# Exploring a minibinder interface one variant at a time

The target is a pyridoxamine 5'-phosphate oxidase putative domain-containing protein from Enterococcus.

Target sequence: MSNRRKKENTCNELVVIMTTNAMRFPEVQAFWKPCRKLNTYSMLFCMEEEDLIASCLKANPRGSVCIFNLETEHVLLLKGIFTQVKVTKLQLEDYFVQYEEMKQRMTPIVFEFQSLTKEELTIY

Starting binder sequence: GAEERRRRIRALFRQLIRVFEREGKGSPRLRRVAERILREFGADPDAFPFDPDEYDSVRDVVEAVLLFAIANGDAAIFHAFFVGSQ

Here is the predicted structure of the unmutated complex.
């Protein structure tokens, strides 16, 4: 049985990481779910080690996180530092509600993002 | 430049919302405005799977446009839209 994505169950936030690759060209990737907020200024991201953005963050730890609240139309722009962190399988299951779905098909890599600046924007 | 493009994109999003609210999801103007936003982001609007039956609210349209632009558009334009304005 294929699972349909339910918008109300998937969070009202779209999270986007923006960084640059080794050639200094911009790279962008969207995430719906593998993000755990630790506090106002820091969060964990779980992604696939094979993702292009993972290699970018290893090479250039500076980047931006854009959090779009599609219900309220607000955007939170955070600029900061990504640091790869090691986590156990138990921590992944605890931190990332949908890791069970991911762990069968991916090699997980986790970054801690620490915000240096914060700016509130709007989509419209 | 980038600031002018940013203003155009914001205006187009406002227009998208207005069209949705005034004319509903079946309006041909809704598709045209969505396509203009995608062109501004450097994405091919002809490849966009515009599906008004999936749009229960304007949020769904905005989401669909943003996700398509992220996946298929010019990352430099997307960066400049948010990051380069500071």
């Amino acid at each position: 049985m294929s699972n349909r994505r339910k918008k109300e169950n998937t969070c009202n936030e779209l999270v986007v990481i923006m960084t640059t690759n080794a050639m200094r060209f911009p790279e962008v990737q969207a995430f719906w779910k593998p993000c755990r907020k630790l506090n106002t200024y820091s969060m964990l991201f779980c992604m696939e080690e094979e993702d292009l953005i993972a290699s970018c963050l290893k090479a250039n730890p500076r980047g931006s996180v854009c959090i779009f609240n599609l219900e309220t139309e607000h955007v939170l722009l955070l600029k900061g530092i990504f640091t790869q962190v090691k986590v156990t399988k138990l921590q992944l299951e605890d931190y990332f509600v949908q890791y069970e779905e991911m762990k069968q098909r991916m090699t997980p890599i986790v970054f801690e993002f620490q915000s240096l600046t914060k700016e509130e924007l709007t989509i419209y | 430049g980038a600031e002018e493009r940013r203003r155009r994109i914001r205006a187009l999003f406002r227009q998208l919302i207005r069209v949705f609210e005034r004319e509903g999801k079946g309006s041909p103007r809704l598709r045209r405005v969505a396509e203009r936003i995608l062109r501004e982001f450097g994405a091919d609007p002809d490849a966009f799977p515009f599906d008004p039956d999936e749009y229960d609210s304007v949020r769904d349209v905005v989401e669909a446009v943003l996700l398509f632009a992220i996946a298929n558009g010019d990352a430099a334009i997307f960066h400049a839209f948010f990051v380069g304005s500071q």

All structures and binding effects described here came from computation, not experiment.

## 1. E63Q and A75L

With E63Q and A75L, the binder was predicted to bind more weakly than the starting design. Its Glu63, in helix 3, had rested against target Trp32 and Leu70, and its Ala75, in helix 4, against target Pro26. The variant could not be placed reliably and was dropped. Leucine may have been too bulky beside Pro26.

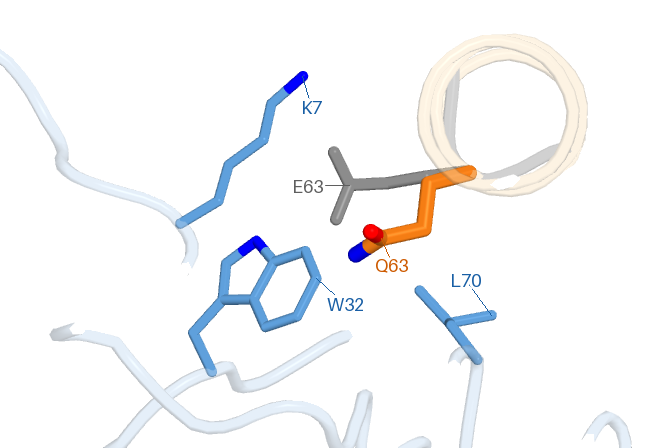
E63Q overlaid on the earlier pose near target Trp32 and Leu70, with the old side chain gray, the new one orange and target residues blue. Here and below, any dashes link polar atoms that lie close in one sampled model; the description keeps to bonds found in a majority of the models.

## 2. E54R and H79G

E54R with H79G weakened predicted binding and left the pose uncertain. Binder Glu54, in a loop, had no lasting target contact, whereas His79 in helix 4 had touched target Met18 and Pro26. Glycine removes that ring and favors helices poorly, making H79G the likelier cause.

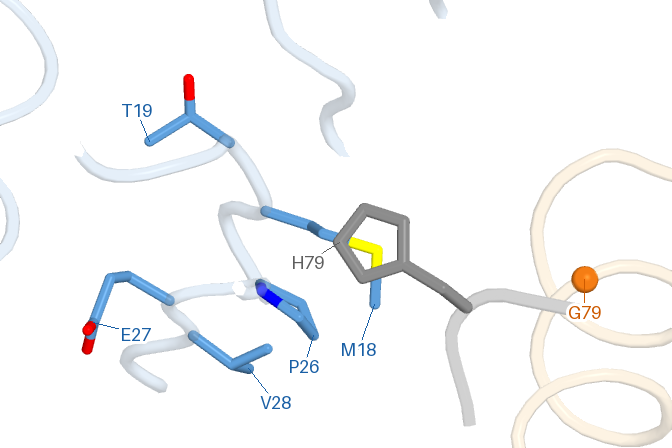
H79G near target Met18, Thr19 and Pro26.

## 3. I9V and F82W

The variant carrying I9V and F82W was predicted to bind more tightly and became the best design so far. Binder position 9 made no persistent target contact with either residue. In helix 4, Trp82 kept phenylalanine's contacts with target Cys66 and Phe68 and added Val75, suggesting that the larger ring covered this nonpolar patch better. Elsewhere, helix 3 gained contacts with target Leu14 and Val16 but left Trp32, and binder Ala76 left target Pro26.

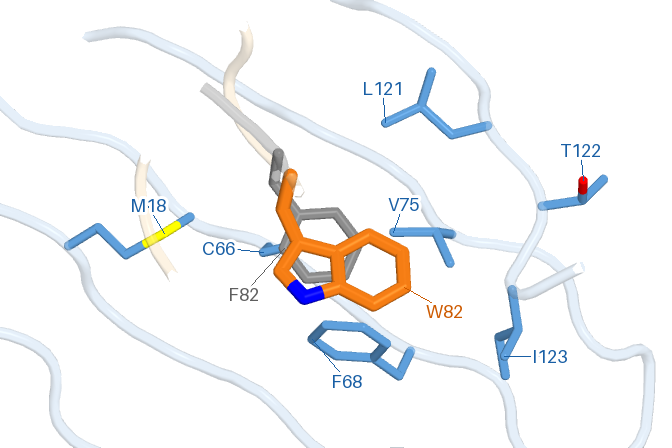
F82W near target Cys66, Phe68 and Val75.

## 4. R59L, E63D and L66Q

Predicted binding was far weaker with R59L, E63D and L66Q, all in helix 3. Binder Arg59 had lain against target Leu70 and Glu71, Glu63 against Leu70, and Leu66 against Leu14 and Phe68. No dependable pose emerged, perhaps because a positive charge beside an acid and a nonpolar contact were lost together.

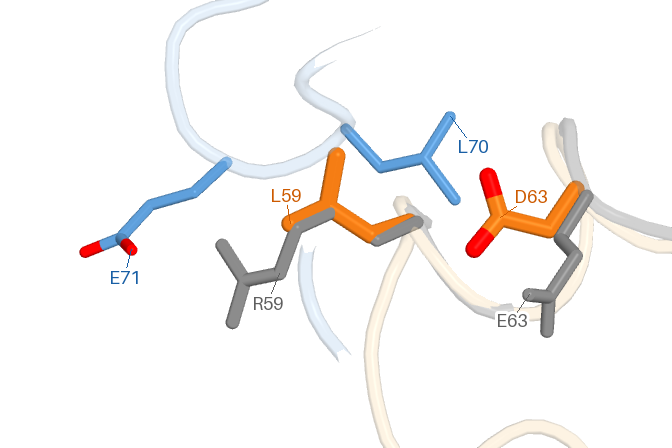
R59L and E63D overlaid on the earlier pose near target Leu70 and Glu71.

## 5. E63S and A75G

E63S and A75G made the binder much less likely to bind, by the model. Both shortened side chains that had touched the target, at Leu70 and Pro26 respectively. Lost packing or glycine's flexibility could explain this, but the new arrangement was unresolved.

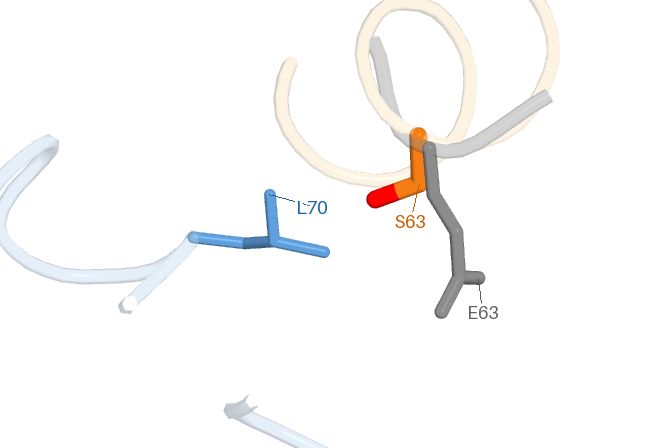
E63S overlaid on the earlier pose near target Leu70.

## 6. R14Y, L66Y and I70K

Combining R14Y, L66Y and I70K gave a variant far inferior by the score, with no settled pose. Binder Arg14 had met target Tyr124, Leu66 had met Leu14 and Phe68, and Ile70 had covered Val16, Val28 and Gln29. Burying lysine's charge against the valines would probably be costly, though either tyrosine could also have hurt.

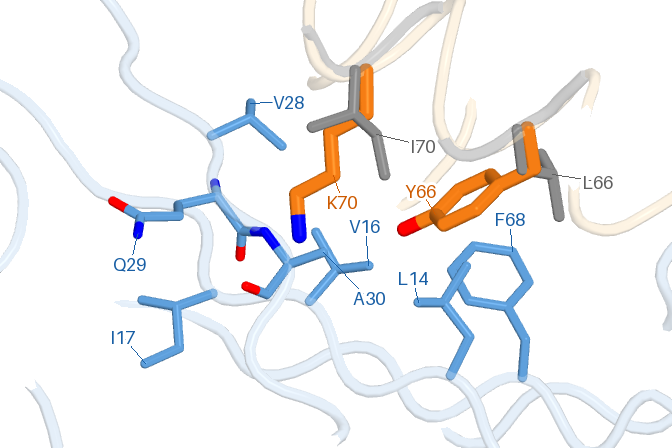
I70K and L66Y overlaid on the earlier pose near target Leu14, Val16, Val28 and Phe68.

## 7. R14S and I17F

R14S and I17F greatly weakened predicted binding. Both original residues, in binder helix 1, had leaned on target Tyr124. Serine offers less surface and phenylalanine needs more room, but without a trustworthy pose their effects could not be separated.

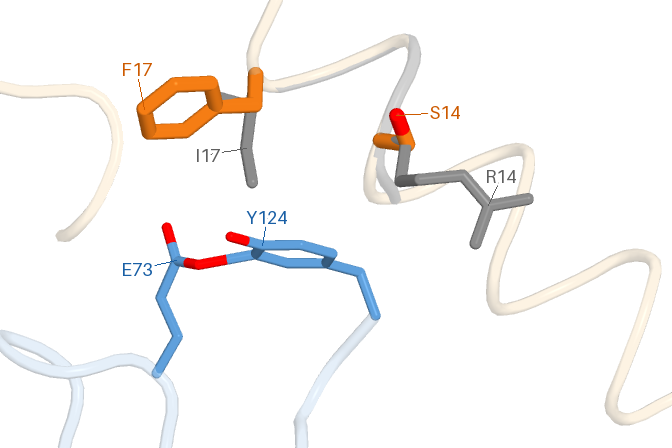
I17F and R14S overlaid on the earlier pose near target Glu73 and Tyr124.

## 8. I17E and R59K

I17E and R59K strengthened predicted binding, and both were carried forward. Binder Lys59 preserved arginine's packing against target Leu70 and Glu71 and formed a salt bridge with that glutamate, a plausible source of the gain. Binder Glu17 still touched target Tyr124, although it brought a like charge near Glu73. Binder Ala76 also returned to target Pro26.

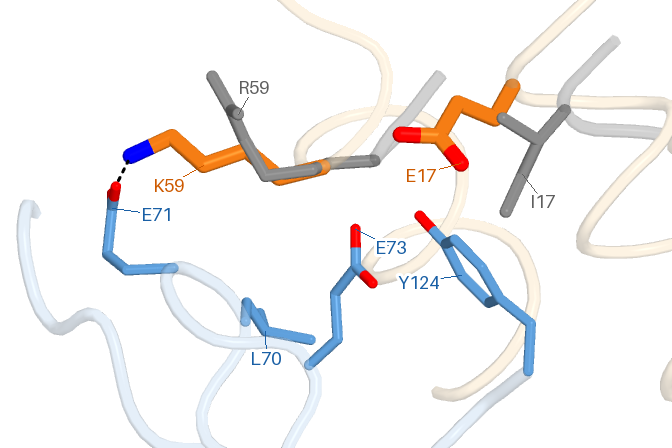
R59K and I17E near target Leu70, Glu71, Glu73 and Tyr124.

## 9. K59A, A75P and I77E

The binder with K59A, A75P and I77E was predicted to bind far more weakly, and its position was uncertain. Alanine could not maintain the salt bridge to target Glu71. Proline may have distorted helix 4 where Ala75 had grazed target Pro26, Glu27 and Val28. Binder Ile77 had made no regular target contact.

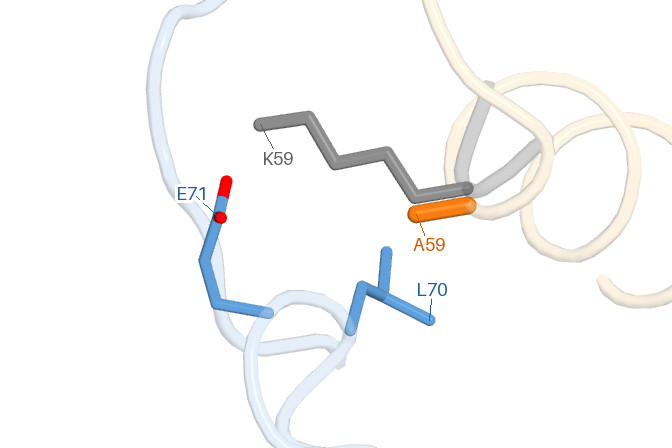
K59A overlaid on the earlier pose near target Leu70 and Glu71.

## 10. K59Y and V83Y

Predicted binding fell sharply with K59Y and V83Y, leaving no credible pose. The first substitution removed the charge paired with target Glu71. The second put a large ring where binder Val83, in helix 4, had touched target Met18, possibly crowding the site.

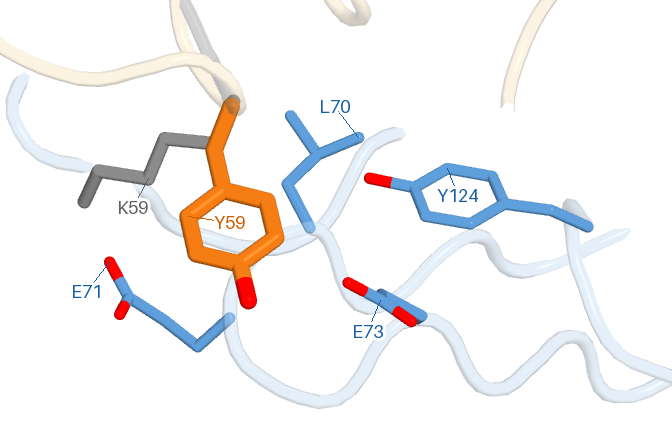
K59Y overlaid on the earlier pose near target Leu70 and Glu71.

## 11. E63L and V83A

With E63L and V83A, the design was more likely to bind, by the model, and became the best design so far. Binder Leu63 touched target Leu14 as well as Leu70, a nonpolar setting that seemed to suit leucine better than glutamate. Binder Ala83 gave up target Met18 but hydrogen-bonded through its backbone to Lys79. Nearby, binder Phe78 reached target Val16, and His79 packed against target Thr19 and hydrogen-bonded to its backbone. Either substitution could have contributed.

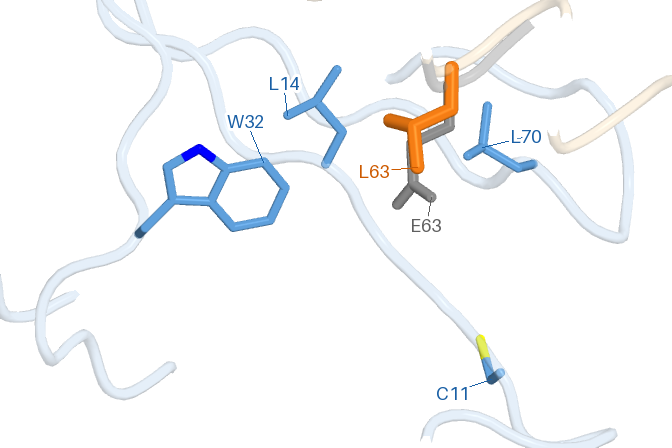
E63L near target Leu14, Trp32 and Leu70.

## 12. F13W and I70E

F13W together with I70E was far inferior by the score. Binder Phe13, in helix 1, had rested on target Ile123 and Tyr124, and Ile70 on Val16, Val28 and Gln29. The pose became unreliable, perhaps because tryptophan was too large or the valines could not accommodate a charge.

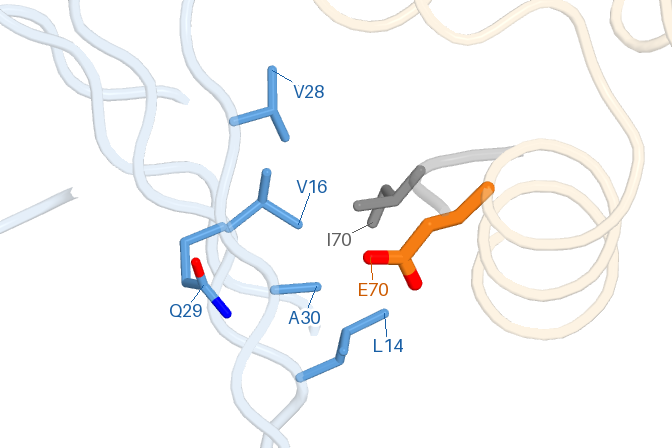
I70E near target Val16, Val28 and Gln29.

## 13. E17F and I70L

The variant with E17F and I70L was predicted to bind much more weakly and had no well-defined pose. Leucine kept binder position 70 nonpolar but branches differently from isoleucine, which might matter against target Val16 and Val28. However, phenylalanine at binder position 17, beside target Tyr124, had also appeared in variant 7 and was equally suspect.

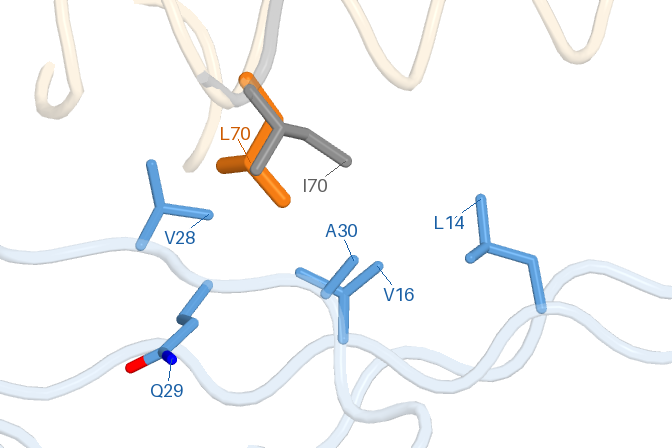
I70L overlaid on the earlier pose near target Val16, Val28 and Gln29.

## 14. R14S, E17D and A83T

R14S, E17D and A83T left predicted binding essentially unchanged and were not kept. Binder Ser14 only brushed target Tyr124, while Asp17 stayed against it and near Glu73. Binder Thr83 retained the backbone hydrogen bond to target Lys79 and packed against Met18, Leu77 and Lys79, but Phe78 lost target Val16. Gains and losses may have cancelled. Tolerance of R14S here pointed toward I17F as the problem in variant 7.

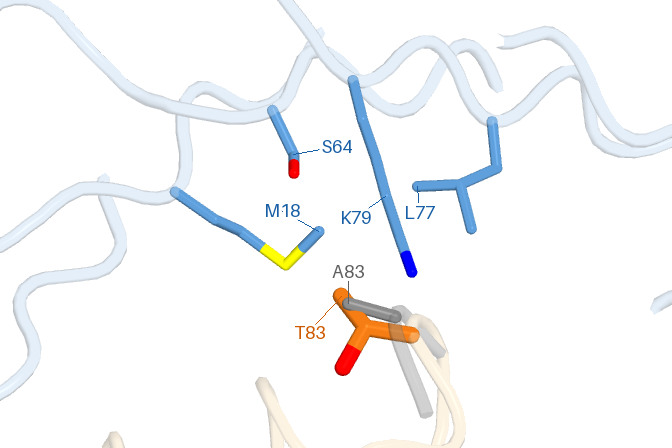
A83T near target Met18, Leu77 and Lys79.

## 15. F13L, K59Q and F78L

Predicted binding was much weaker after F13L, K59Q and F78L. Binder Phe13 had contacted target Ile123 and Tyr124, Lys59 had contacted Leu70 and Glu71, and Phe78 had spanned Val16, Met18, Val28 and Phe68. Losing two rings and a charge together plausibly explained why no clear pose remained.

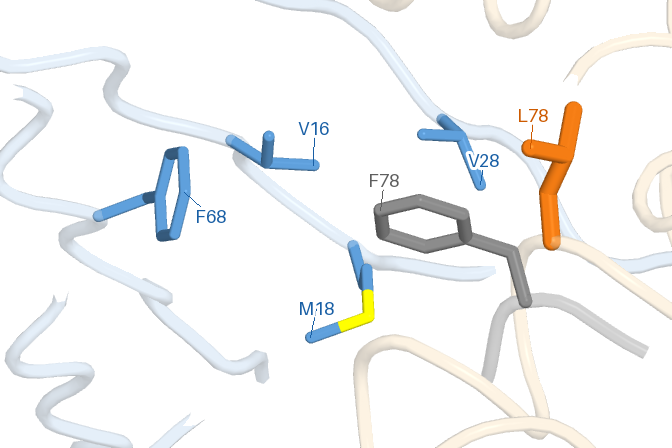
F78L near target Val16, Met18, Val28 and Phe68.

## 16. E17Q, I70V and A75M

E17Q, I70V and A75M made binding far less likely, by the model, and the placement was doubtful. Glutamine removed the like charge near target Glu73, but any benefit was hidden. Valine may have underfilled the site at target Val16 and Val28, or methionine may have crowded Pro26, Glu27 and Val28.

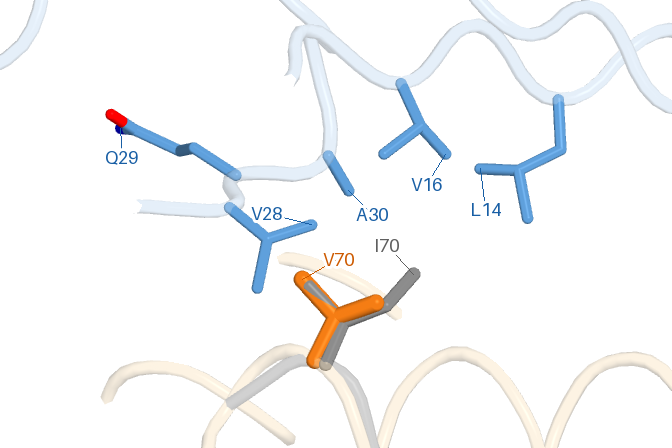
I70V overlaid on the earlier pose near target Val16, Val28 and Gln29.

## 17. K25P, Y55F and A71E

The variant with K25P, Y55F and A71E was superior by the score, and all three were retained. Binder positions 25 and 55 lie in loops and 71 in helix 3, and none touched the target consistently before or after. Binder Trp82 even lost a contact with target Met18, so the contacts did not explain the gain.

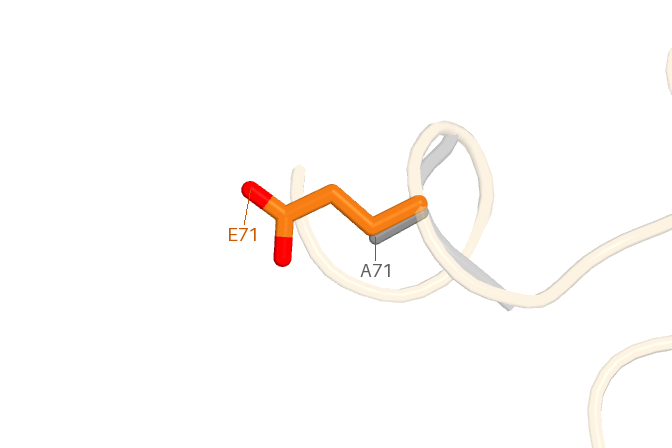
A71E, with no target residue close enough to be drawn.

## 18. E17A and Q86E

With E17A and Q86E, the binder was predicted to bind more weakly, and neither was kept. Its Ala17 still touched target Tyr124 without a like charge near Glu73, and Trp82 regained target Met18. At the binder's end, Gln86 had grazed target Lys79 and Glu119, whereas Glu86 made no sustained contact. Repulsion from Glu119 or alanine's smaller surface may have outweighed those changes.

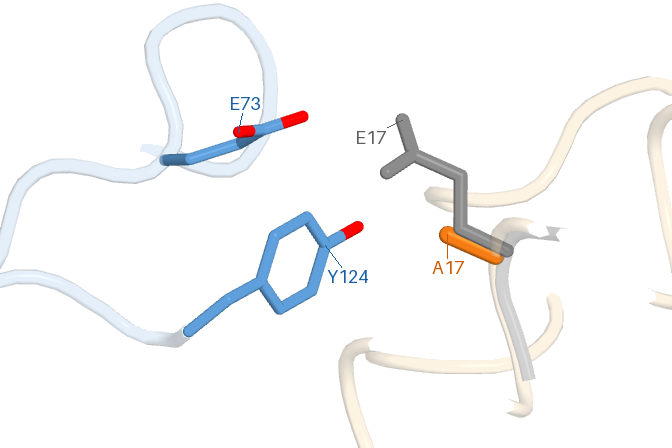
E17A near target Glu73 and Tyr124.

## What this target wants from a binder

Variant 17 was the best overall, with a confidently modelled interface and far stronger predicted binding than the start. It carried I9V, I17E, K25P, Y55F, R59K, E63L, A71E, F82W and V83A.

Final binder sequence: GAEERRRRVRALFRQLERVFEREGPGSPRLRRVAERILREFGADPDAFPFDPDEFDSVKDVVLAVLLFAIENGDAAIFHAFWAGSQ

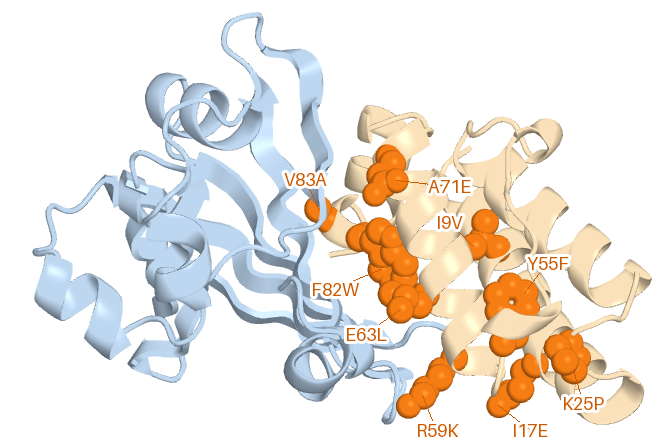
The final complex, with the target pale blue, the binder pale orange and side chains that differ from the start as orange spheres.

The predictions favored nonpolar side chains across the target's strands. In binder helix 3, Leu63, Leu66 and Leu67 surrounded target Leu14, and Ile70 covered Val16 and Val28. In helix 4, Phe78 and Trp82 supplied rings against target Phe68 and its neighbors, while binder His79 hydrogen-bonded to the backbone of target Thr19 and Glu27.

At the edges, they favored a positive residue at binder position 59, preferably lysine, beside target Glu71, and Phe13 against target Ile123 and Tyr124. Small residues suited binder positions 75 (alanine) and 83 (alanine or threonine).

They disfavored replacing binder Ile70 or Ala75, neutralizing position 59, placing small polar residues at 63, and adding rings at 17 or 83. Because every variant combined substitutions, each of these preferences remains an inference.